Researcher: The target is a Roadblock/LAMTOR2 domain-containing protein from Microbacteriaceae, possibly just one domain of it.

Target sequence: MTTALHHNKDVVARGGVLLTELDSICTSFLYAVLVTDDGFEVASVSGSDHERLASMVSSLQALAEGVAEELKIGTSEYVVLATEDGHVIQLRIPRQQLVLSAVFNKSETLGKVLSASKSTAEQIAVMVETSK

Starting binder, an 82-residue minibinder: GKEEAIKLLEELAELVKDDPMVQVNVEGFKRYVKKTPFEEITEDDVKYFKKNVRSAMEIVGMKKKLKERVEKYLDEIEKALQ

Predicted structure:
């Protein structure tokens, strides 16, 4: 049994399913990736080949945690990047060494997509806890 | 082996310290190698690491001479791990 989450076939497969369910819930959904804290992609959903995104997600997470550490306000729970045409929501998976990064257009409210993303992050946390 | 790979990763992290996007990928892989039993580090892990570093170098527009030095480190790290 491997200890690395990106080598765990059950986690990879079930992670992909949960990302696909977020796509079903949010009509504004464009793309999502689930990444280990060490920068390895576990799962991804949707359209375009985004070969650089795992690296960018890892970099953003490291910087966000660095800012939180510098300010002595605990660990980063989530980051929202609001852009002209969309939102990126990046969340720490509770209790896990994983990060969810999800991208949405602006057809839905930020509140809705953030809430859906938090719910998905909790489902991923439980999925990892019940995987062996 | 694993000690050699960690040393090379430390040297590489210093080499790219002025390019934070590249450096965070090197530091991430260094953490992974330190905490992961040698026999569990796969060839695919190393290939993925190299791909991530290369992508970061393209994003930051790394100069040719520095990029060549980074590529030599990536090759040596790969050799050290398998």
């Amino acid at each position: 049994m491997t200890t690395a989450l990106h080598h765990n076939k059950d986690v990879v497969a079930r992670g992909g399913v949960l990302l696909t369910e977020l796509d079903s819930i949010c009509t504004s959904f464009l793309y999502a990736v689930l990444v280990t804290d060490d920068g390895f992609e576990v799962a991804s959903v949707s359209g375009s080949d985004h070969e650089r995104l795992a690296s960018m997600v890892s970099s953003l997470q490291a910087l966000a945690e660095g800012v939180a550490e510098e300010l002595k306000i605990g660990t980063s729970e989530y980051v929202v990047l609001a852009t002209e045409d969309g939102h990126v929501i990046q969340l720490r998976i509770p209790r896990q060494q994983l990060v969810l990064s999800a991208v949405f257009n602006k057809s839905e409210t930020l509140g809705k997509v953030l809430s859906a993303s938090k719910s998905t992050a909790e489902q991923i946390a439980v999925m990892v806890e019940t995987s062996k | 082996g694993k000690e050699e790979a960690i040393k090379l990763l430390e040297e590489l992290a210093e080499l790219v310290k002025d390019d934070p996007m590249v450096q965070v990928n090197v530091e991430g892989f260094k953490r992974y190698v330190k905490k992961t039993p040698f026999e569990e580090i796969t060839e695919d892990d190393v290939k993925y690491f190299k791909k991530n570093v290369r992508s970061a170098m393209e994003i930051v527009g790394m100069k040719k001479k520095l990029k060549e030095r980074v590529e030599k480190y990536l090759d040596e790290i790969e050799k050290a791990l398998q």

Which site are we considering?

Modeller: It spans the target's N-terminal region around His6 and His7, a loop from Asp37 to Glu41, and a helical stretch from Glu51 to Ala62. All structures and binding effects here are computed, not measured. The starting binder has no reliably predicted position on the target.

Researcher: Each step alters the baseline, our best binder so far. Would Tyr32 to Asp with Glu40 to Asp loosen its grip?

Modeller: Yes, the predicted grip loosens. Helix 2 trades an aromatic ring for a charge, and an acidic loop residue shortens. Neither version docks reliably, so contacts cannot explain it.

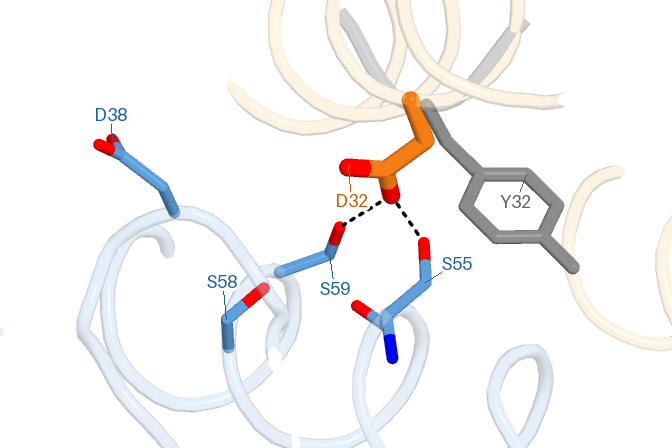
Tyr32 to Asp near target Asp38, Ser55, Ser58 and Ser59, with the old binder overlaid on the new pose (old side chain gray, new orange, target residues blue). The close-ups each come from a single predicted structure, whose polar contacts are dashed; the text follows the consensus of the predictions, so the two can differ.

Researcher: Should Glu3 to Lys, Tyr32 to Arg, Thr42 to Asn and Tyr48 to Glu together bind worse than the baseline?

Modeller: Yes, worse in the prediction. Charges change on helices 1, 2 and 3, but placement remains uncertain and no single substitution can be blamed.

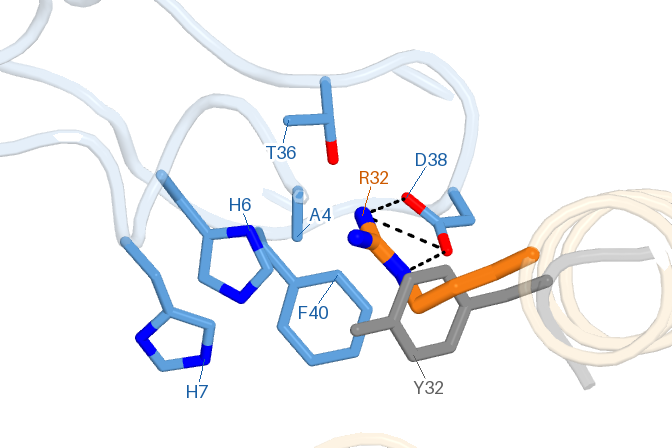
Tyr32 to Arg, with target His6, His7, Asp38 and Phe40.

Researcher: Is a variant with Phe29 to Met, Glu40 to Arg, Thr42 to Ile and Asp45 to Leu going to bind worse?

Modeller: Yes, it is predicted to. It loses a ring on helix 2 and acids in the loop and helix 3, still without a dependable pose to interpret.

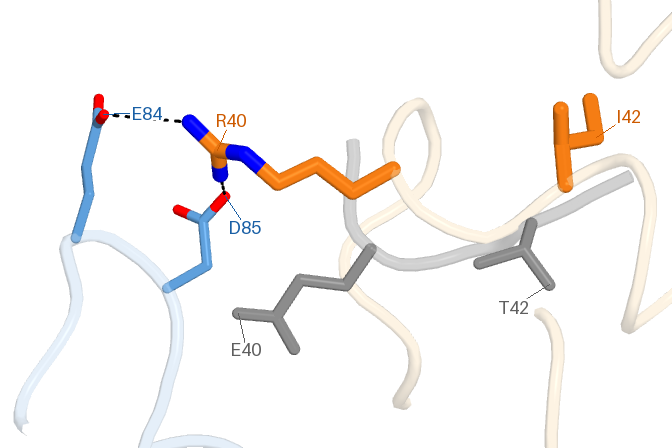
Glu40 to Arg and Thr42 to Ile near target Glu84 and Asp85, with the old binder overlaid on the new pose.

Researcher: Assume Thr42 to Asn and Val53 to Ile are introduced. Is binding predicted to drop?

Modeller: Yes, it is. The loop gains an amide and helix 3 a little bulk, with no trustworthy contacts to say why that hurts. The starting binder remains the baseline.

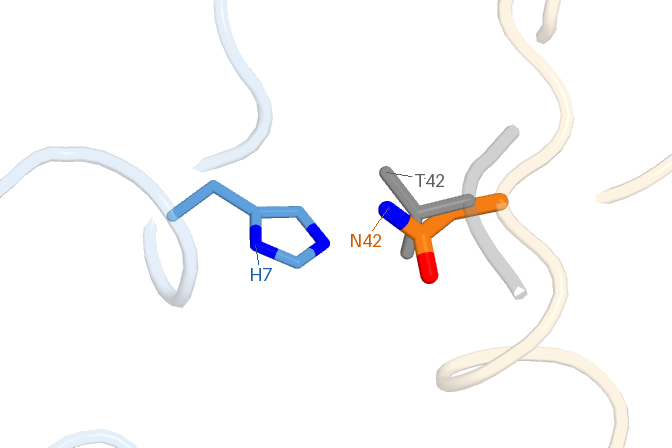
Thr42 to Asn, with target His7.

Researcher: Is it true that Tyr48 to Glu alone leaves binding unaffected?

Modeller: No, predicted binding rises, and a definite pose appears. On helix 3, Glu48 lies against target Phe40 and hydrogen-bonds to the backbone of target Glu41. A slender, flexible side chain may fit this loop better than a ring. This becomes the baseline.

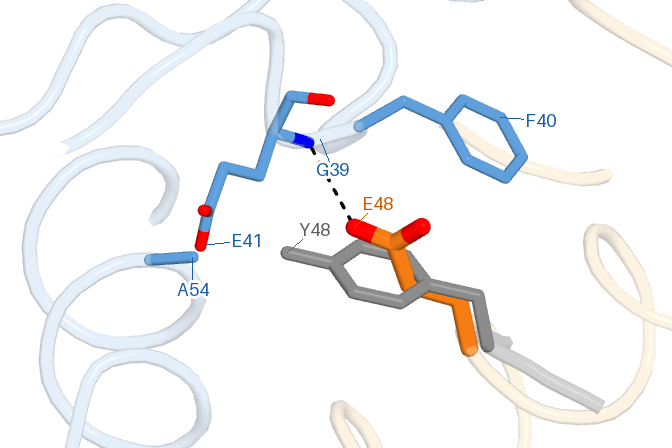
Tyr48 to Glu, with target Gly39, Phe40, Glu41 and Ala54.

Researcher: Would Arg31 to His with Glu48 to Trp lose grip?

Modeller: Yes, the modelled grip loosens sharply and the pose becomes uncertain. Arg31, on helix 2, forms a salt bridge with target Asp38 and a hydrogen bond to the backbone of target Asp37. Histidine is shorter and mostly uncharged, while tryptophan puts a ring back at 48. Either could be responsible.

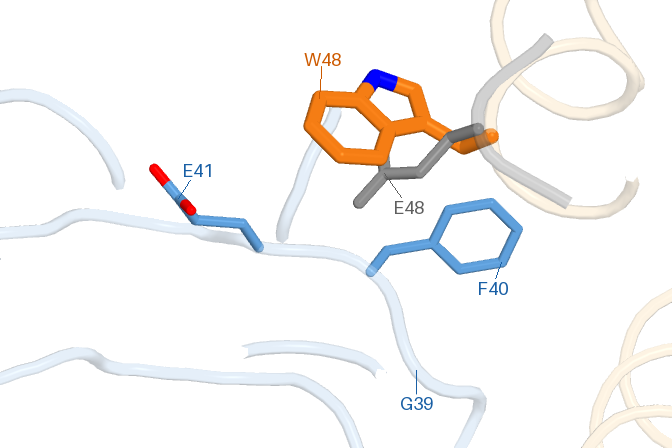
Glu48 to Trp, with target Gly39, Phe40 and Glu41.

Researcher: Should Gly28 to Ala, Thr42 to Val, Asp45 to Ser and Glu48 to Asp bind worse?

Modeller: Yes, far worse by prediction, with no stable placement. Gly28 and Thr42 only graze the target, but Asp45 hydrogen-bonds to target His6 and His7 and rests against His7 and Phe40. Shortening both helix 3 acids, one to a neutral serine, may leave their partners out of reach.

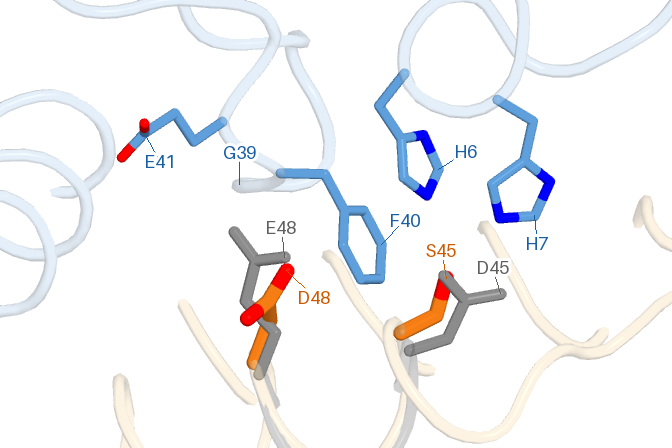
Asp45 to Ser and Glu48 to Asp, overlaid on the earlier pose, with target His6, His7, Phe40 and Glu41.

Researcher: Are Lys35 to Asp, Glu40 to Asp, Glu48 to Tyr and Lys51 to Arg going to weaken binding?

Modeller: Yes, greatly, the prediction says, and docking becomes unreliable. Lys35 pairs with target Asp38, so an acid there probably swaps attraction for repulsion. Restoring Tyr48 also undoes the earlier gain. Glu40 and Lys51 make only glancing contacts in the baseline.

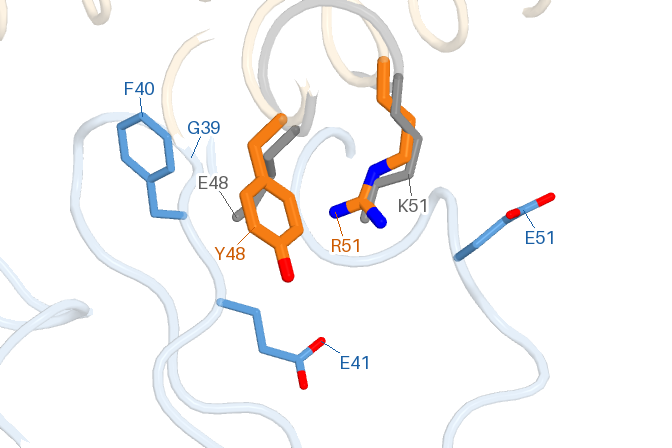
Glu48 to Tyr and Lys51 to Arg, with target Phe40, Glu41 and Glu51.

Researcher: Assume Asp45 to Trp and Asn52 to Leu. Does predicted binding drop?

Modeller: Yes, steeply, leaving no clear pose. Asn52, on helix 3, hydrogen-bonds to the backbone of target Gly39 and, through its own backbone, to target Ser55. Leucine's side chain cannot hydrogen-bond, and tryptophan probably cannot copy Asp45's bonds to the target histidines.

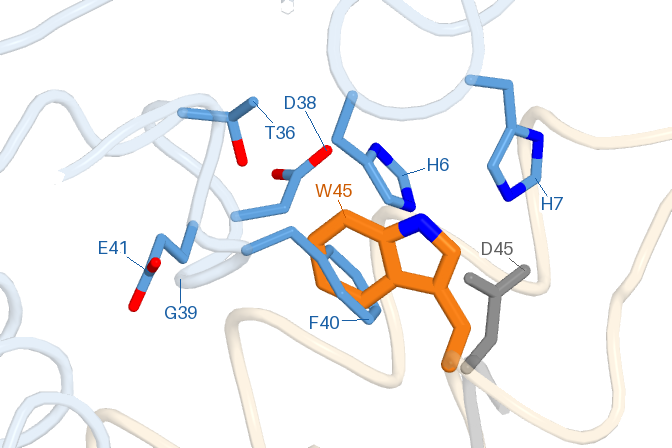
Asp45 to Trp, overlaid on the earlier pose, with target His6, His7 and Phe40.

Researcher: Is it true that Asn25 to His, Gly28 to Asn, Thr42 to Ser and Asn52 to Glu leave binding unaffected?

Modeller: No, computed binding falls a long way and the placement is doubtful. The first three positions only brush the target. Glutamate at 52 lacks asparagine's hydrogen-bond donor, which may cost the link to target Gly39, though that is not tested alone.

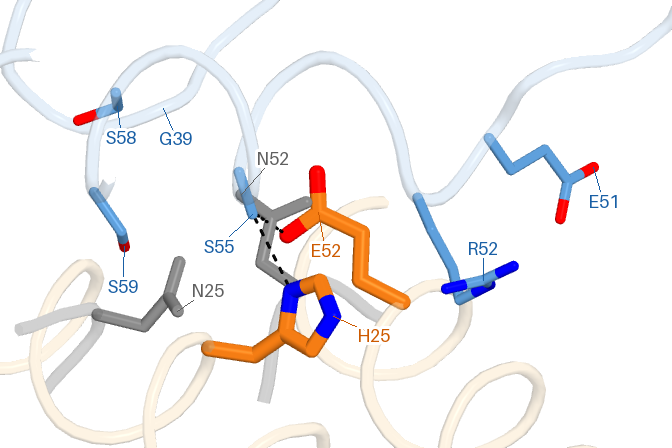
Asn52 to Glu and Asn25 to His, with target Gly39, Ser55, Ser58 and Ser59.

Researcher: Would Thr42 to Ser with Ser55 to Val lose grip?

Modeller: No, the predicted grip tightens greatly. Position 42 still just grazes target His7. Binder Ser55 rests on target Arg52, whereas Val55 rests on target Ser55, and binder Val24 shifts its packing from target Ala62 to Ser58. Valine's nonpolar branch may seat helix 3 more snugly, though the two substitutions are not separated. Both join the baseline.

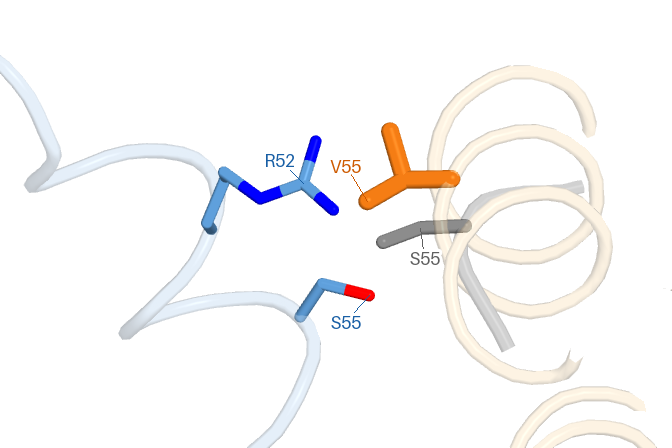
Binder Ser55 to Val, with target Arg52 and Ser55.

Researcher: Should Val24 to Thr, Asn25 to Gln, Gly28 to Leu and Glu48 to Gln bind worse?

Modeller: No, they should bind better, as modelled. On helix 2, the longer Gln25 hydrogen-bonds to target Ser58, Ser59 and the Ser55 backbone. Leu28 packs against target Asp38 and Ser58, plausibly filling space glycine leaves empty. Thr24 touches more lightly than valine. Gln48 keeps target Phe40 but loses the bond to Glu41, so that bond seems dispensable here. All four carry forward, sharing the credit.

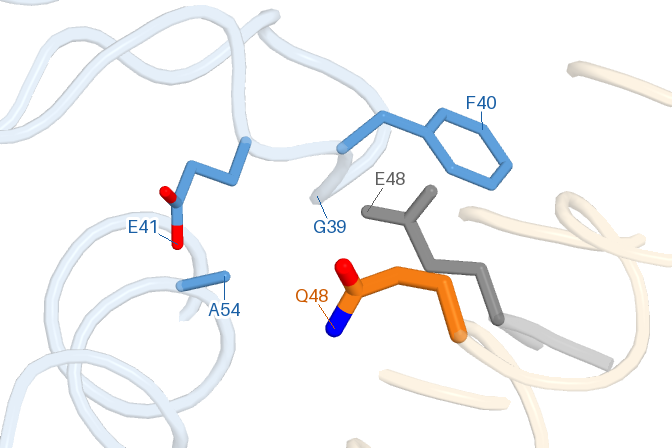
Glu48 to Gln, with target Gly39, Phe40, Glu41 and Ala54.

Researcher: Are Thr24 to Val, Glu27 to Leu, Tyr32 to Trp and Val55 to Thr going to weaken binding?

Modeller: Yes, predicted binding is much weaker. Tyr32 lies against target His6, Asp38 and Phe40, and tryptophan adds Ala4 and His7. Positions 24 and 55 keep their partners, and 27 has no lasting contact either way. The contacts do not explain the loss; touching more residues need not mean fitting better.

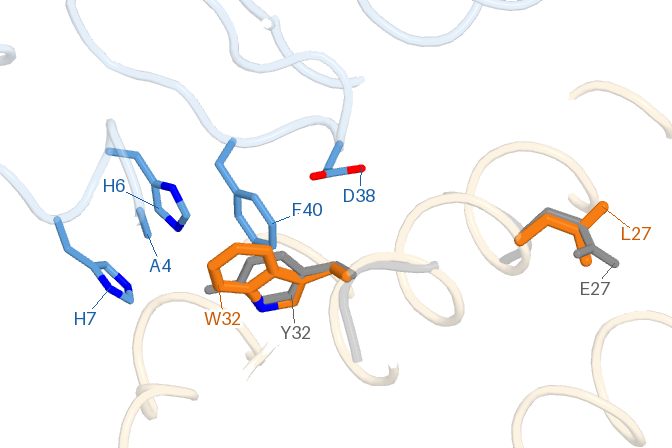
Tyr32 to Trp and Glu27 to Leu, with target Ala4, His6, His7, Asp38 and Phe40.

Researcher: Assume Tyr32 to Asp alone. Is binding predicted to drop?

Modeller: Yes, heavily, and the pose is no longer dependable. Aspartate probably fails to replace the ring's packing against target His6 and Phe40, and brings negative charge near target Asp38.

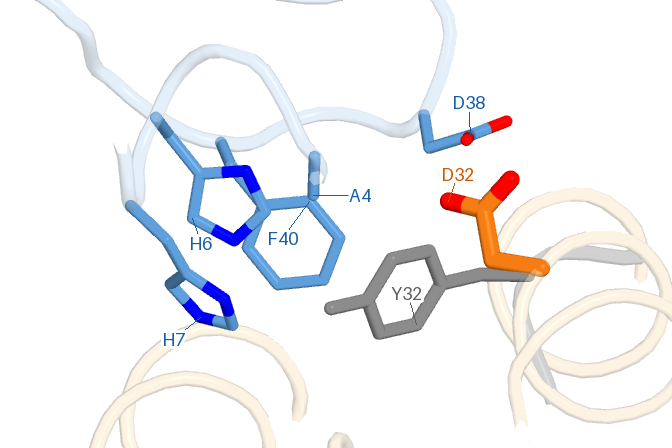
Tyr32 to Asp, overlaid on the earlier pose, with target His6, Asp38 and Phe40.

Researcher: Is it true that Asp45 to Gly, Lys51 to Glu, Asn52 to Tyr and Ala56 to Phe leave binding unaffected?

Modeller: No, expected binding falls sharply, without a settled pose. Glycine removes the side chain that bonds to the target histidines, and the new acid at 51 would face target Glu51. Rings at 52 and 56 may crowd target Ser55. Any of these could contribute.

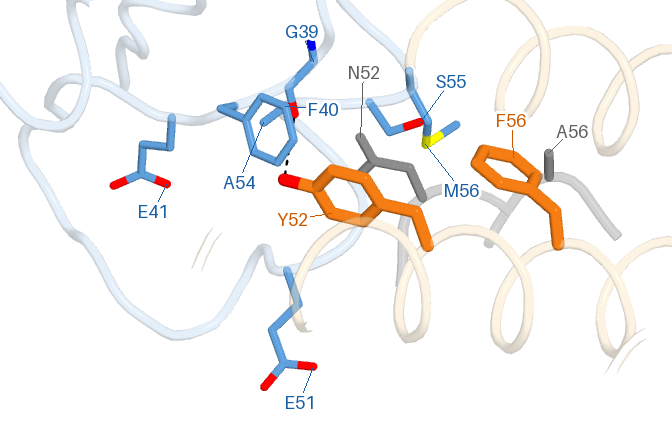
Asn52 to Tyr and Ala56 to Phe, with target Gly39, Ala54, Ser55 and Met56.

Researcher: Would Asp45 to Lys, Lys51 to Arg, Val55 to Ser and Glu58 to Asp lose grip?

Modeller: Yes, the predicted grip loosens greatly and docking is uncertain. Lysine reverses the charge beside the target histidines, serine gives up valine's nonpolar bulk, and shortening Glu58 may break its salt bridge with target Arg52. Arginine at least keeps the charge facing target Glu51. Their separate effects are unknown.

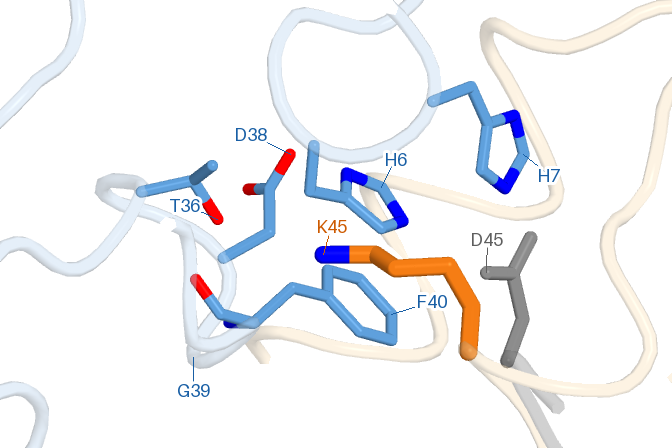
Asp45 to Lys, overlaid on the earlier pose, with target His6, His7 and Phe40.

Researcher: Which design comes out best?

Modeller: The one carrying Thr24, Gln25, Leu28, Ser42, Gln48 and Val55. It has a well-defined modelled interface and is predicted to bind far better than the start.

Its sequence: GKEEAIKLLEELAELVKDDPMVQTQVELFKRYVKKTPFEEISEDDVKQFKKNVRVAMEIVGMKKKLKERVEKYLDEIEKALQ

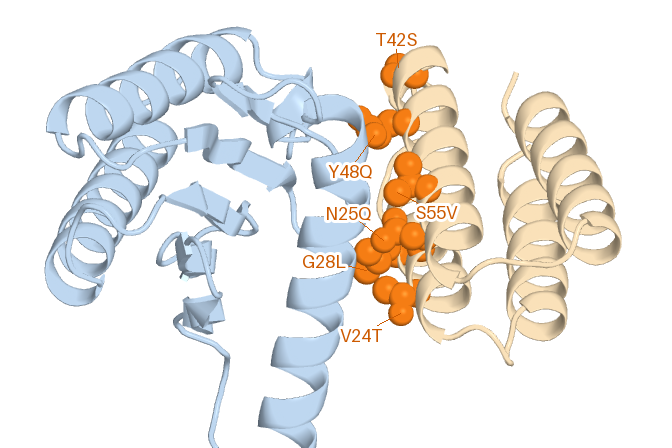
The final complex, with the target pale blue, the binder pale orange and side chains that differ from the start as orange spheres.

Researcher: What does this target want from a binder?

Modeller: The predictions favor helices 2 and 3 gathering around the target's loop. Binder Phe29, Tyr32, Asp45 and Gln48 pack on target Phe40, while the positive Arg31 and Lys35 pair with target Asp38. Asp45 also bonds to target His6 and His7, and the small amide of Asn52 to the Gly39 backbone.

Along the target's helix, they favor a long amide at 25 for the serines, nonpolar packing from Met21, Leu28, Val55 and Ile59, Lys51 against target Glu51, and an acid at 58 reaching target Arg52.

Single substitutions argue against aspartate at 32 and for glutamate over tyrosine at 48, where glutamine also serves. Evidence from combined substitutions is less certain, but suggests avoiding acids facing target Asp38 or Glu51, tryptophan at 32 or 48, and any loss of the hydrogen-bonding side chains of Asp45 and Asn52.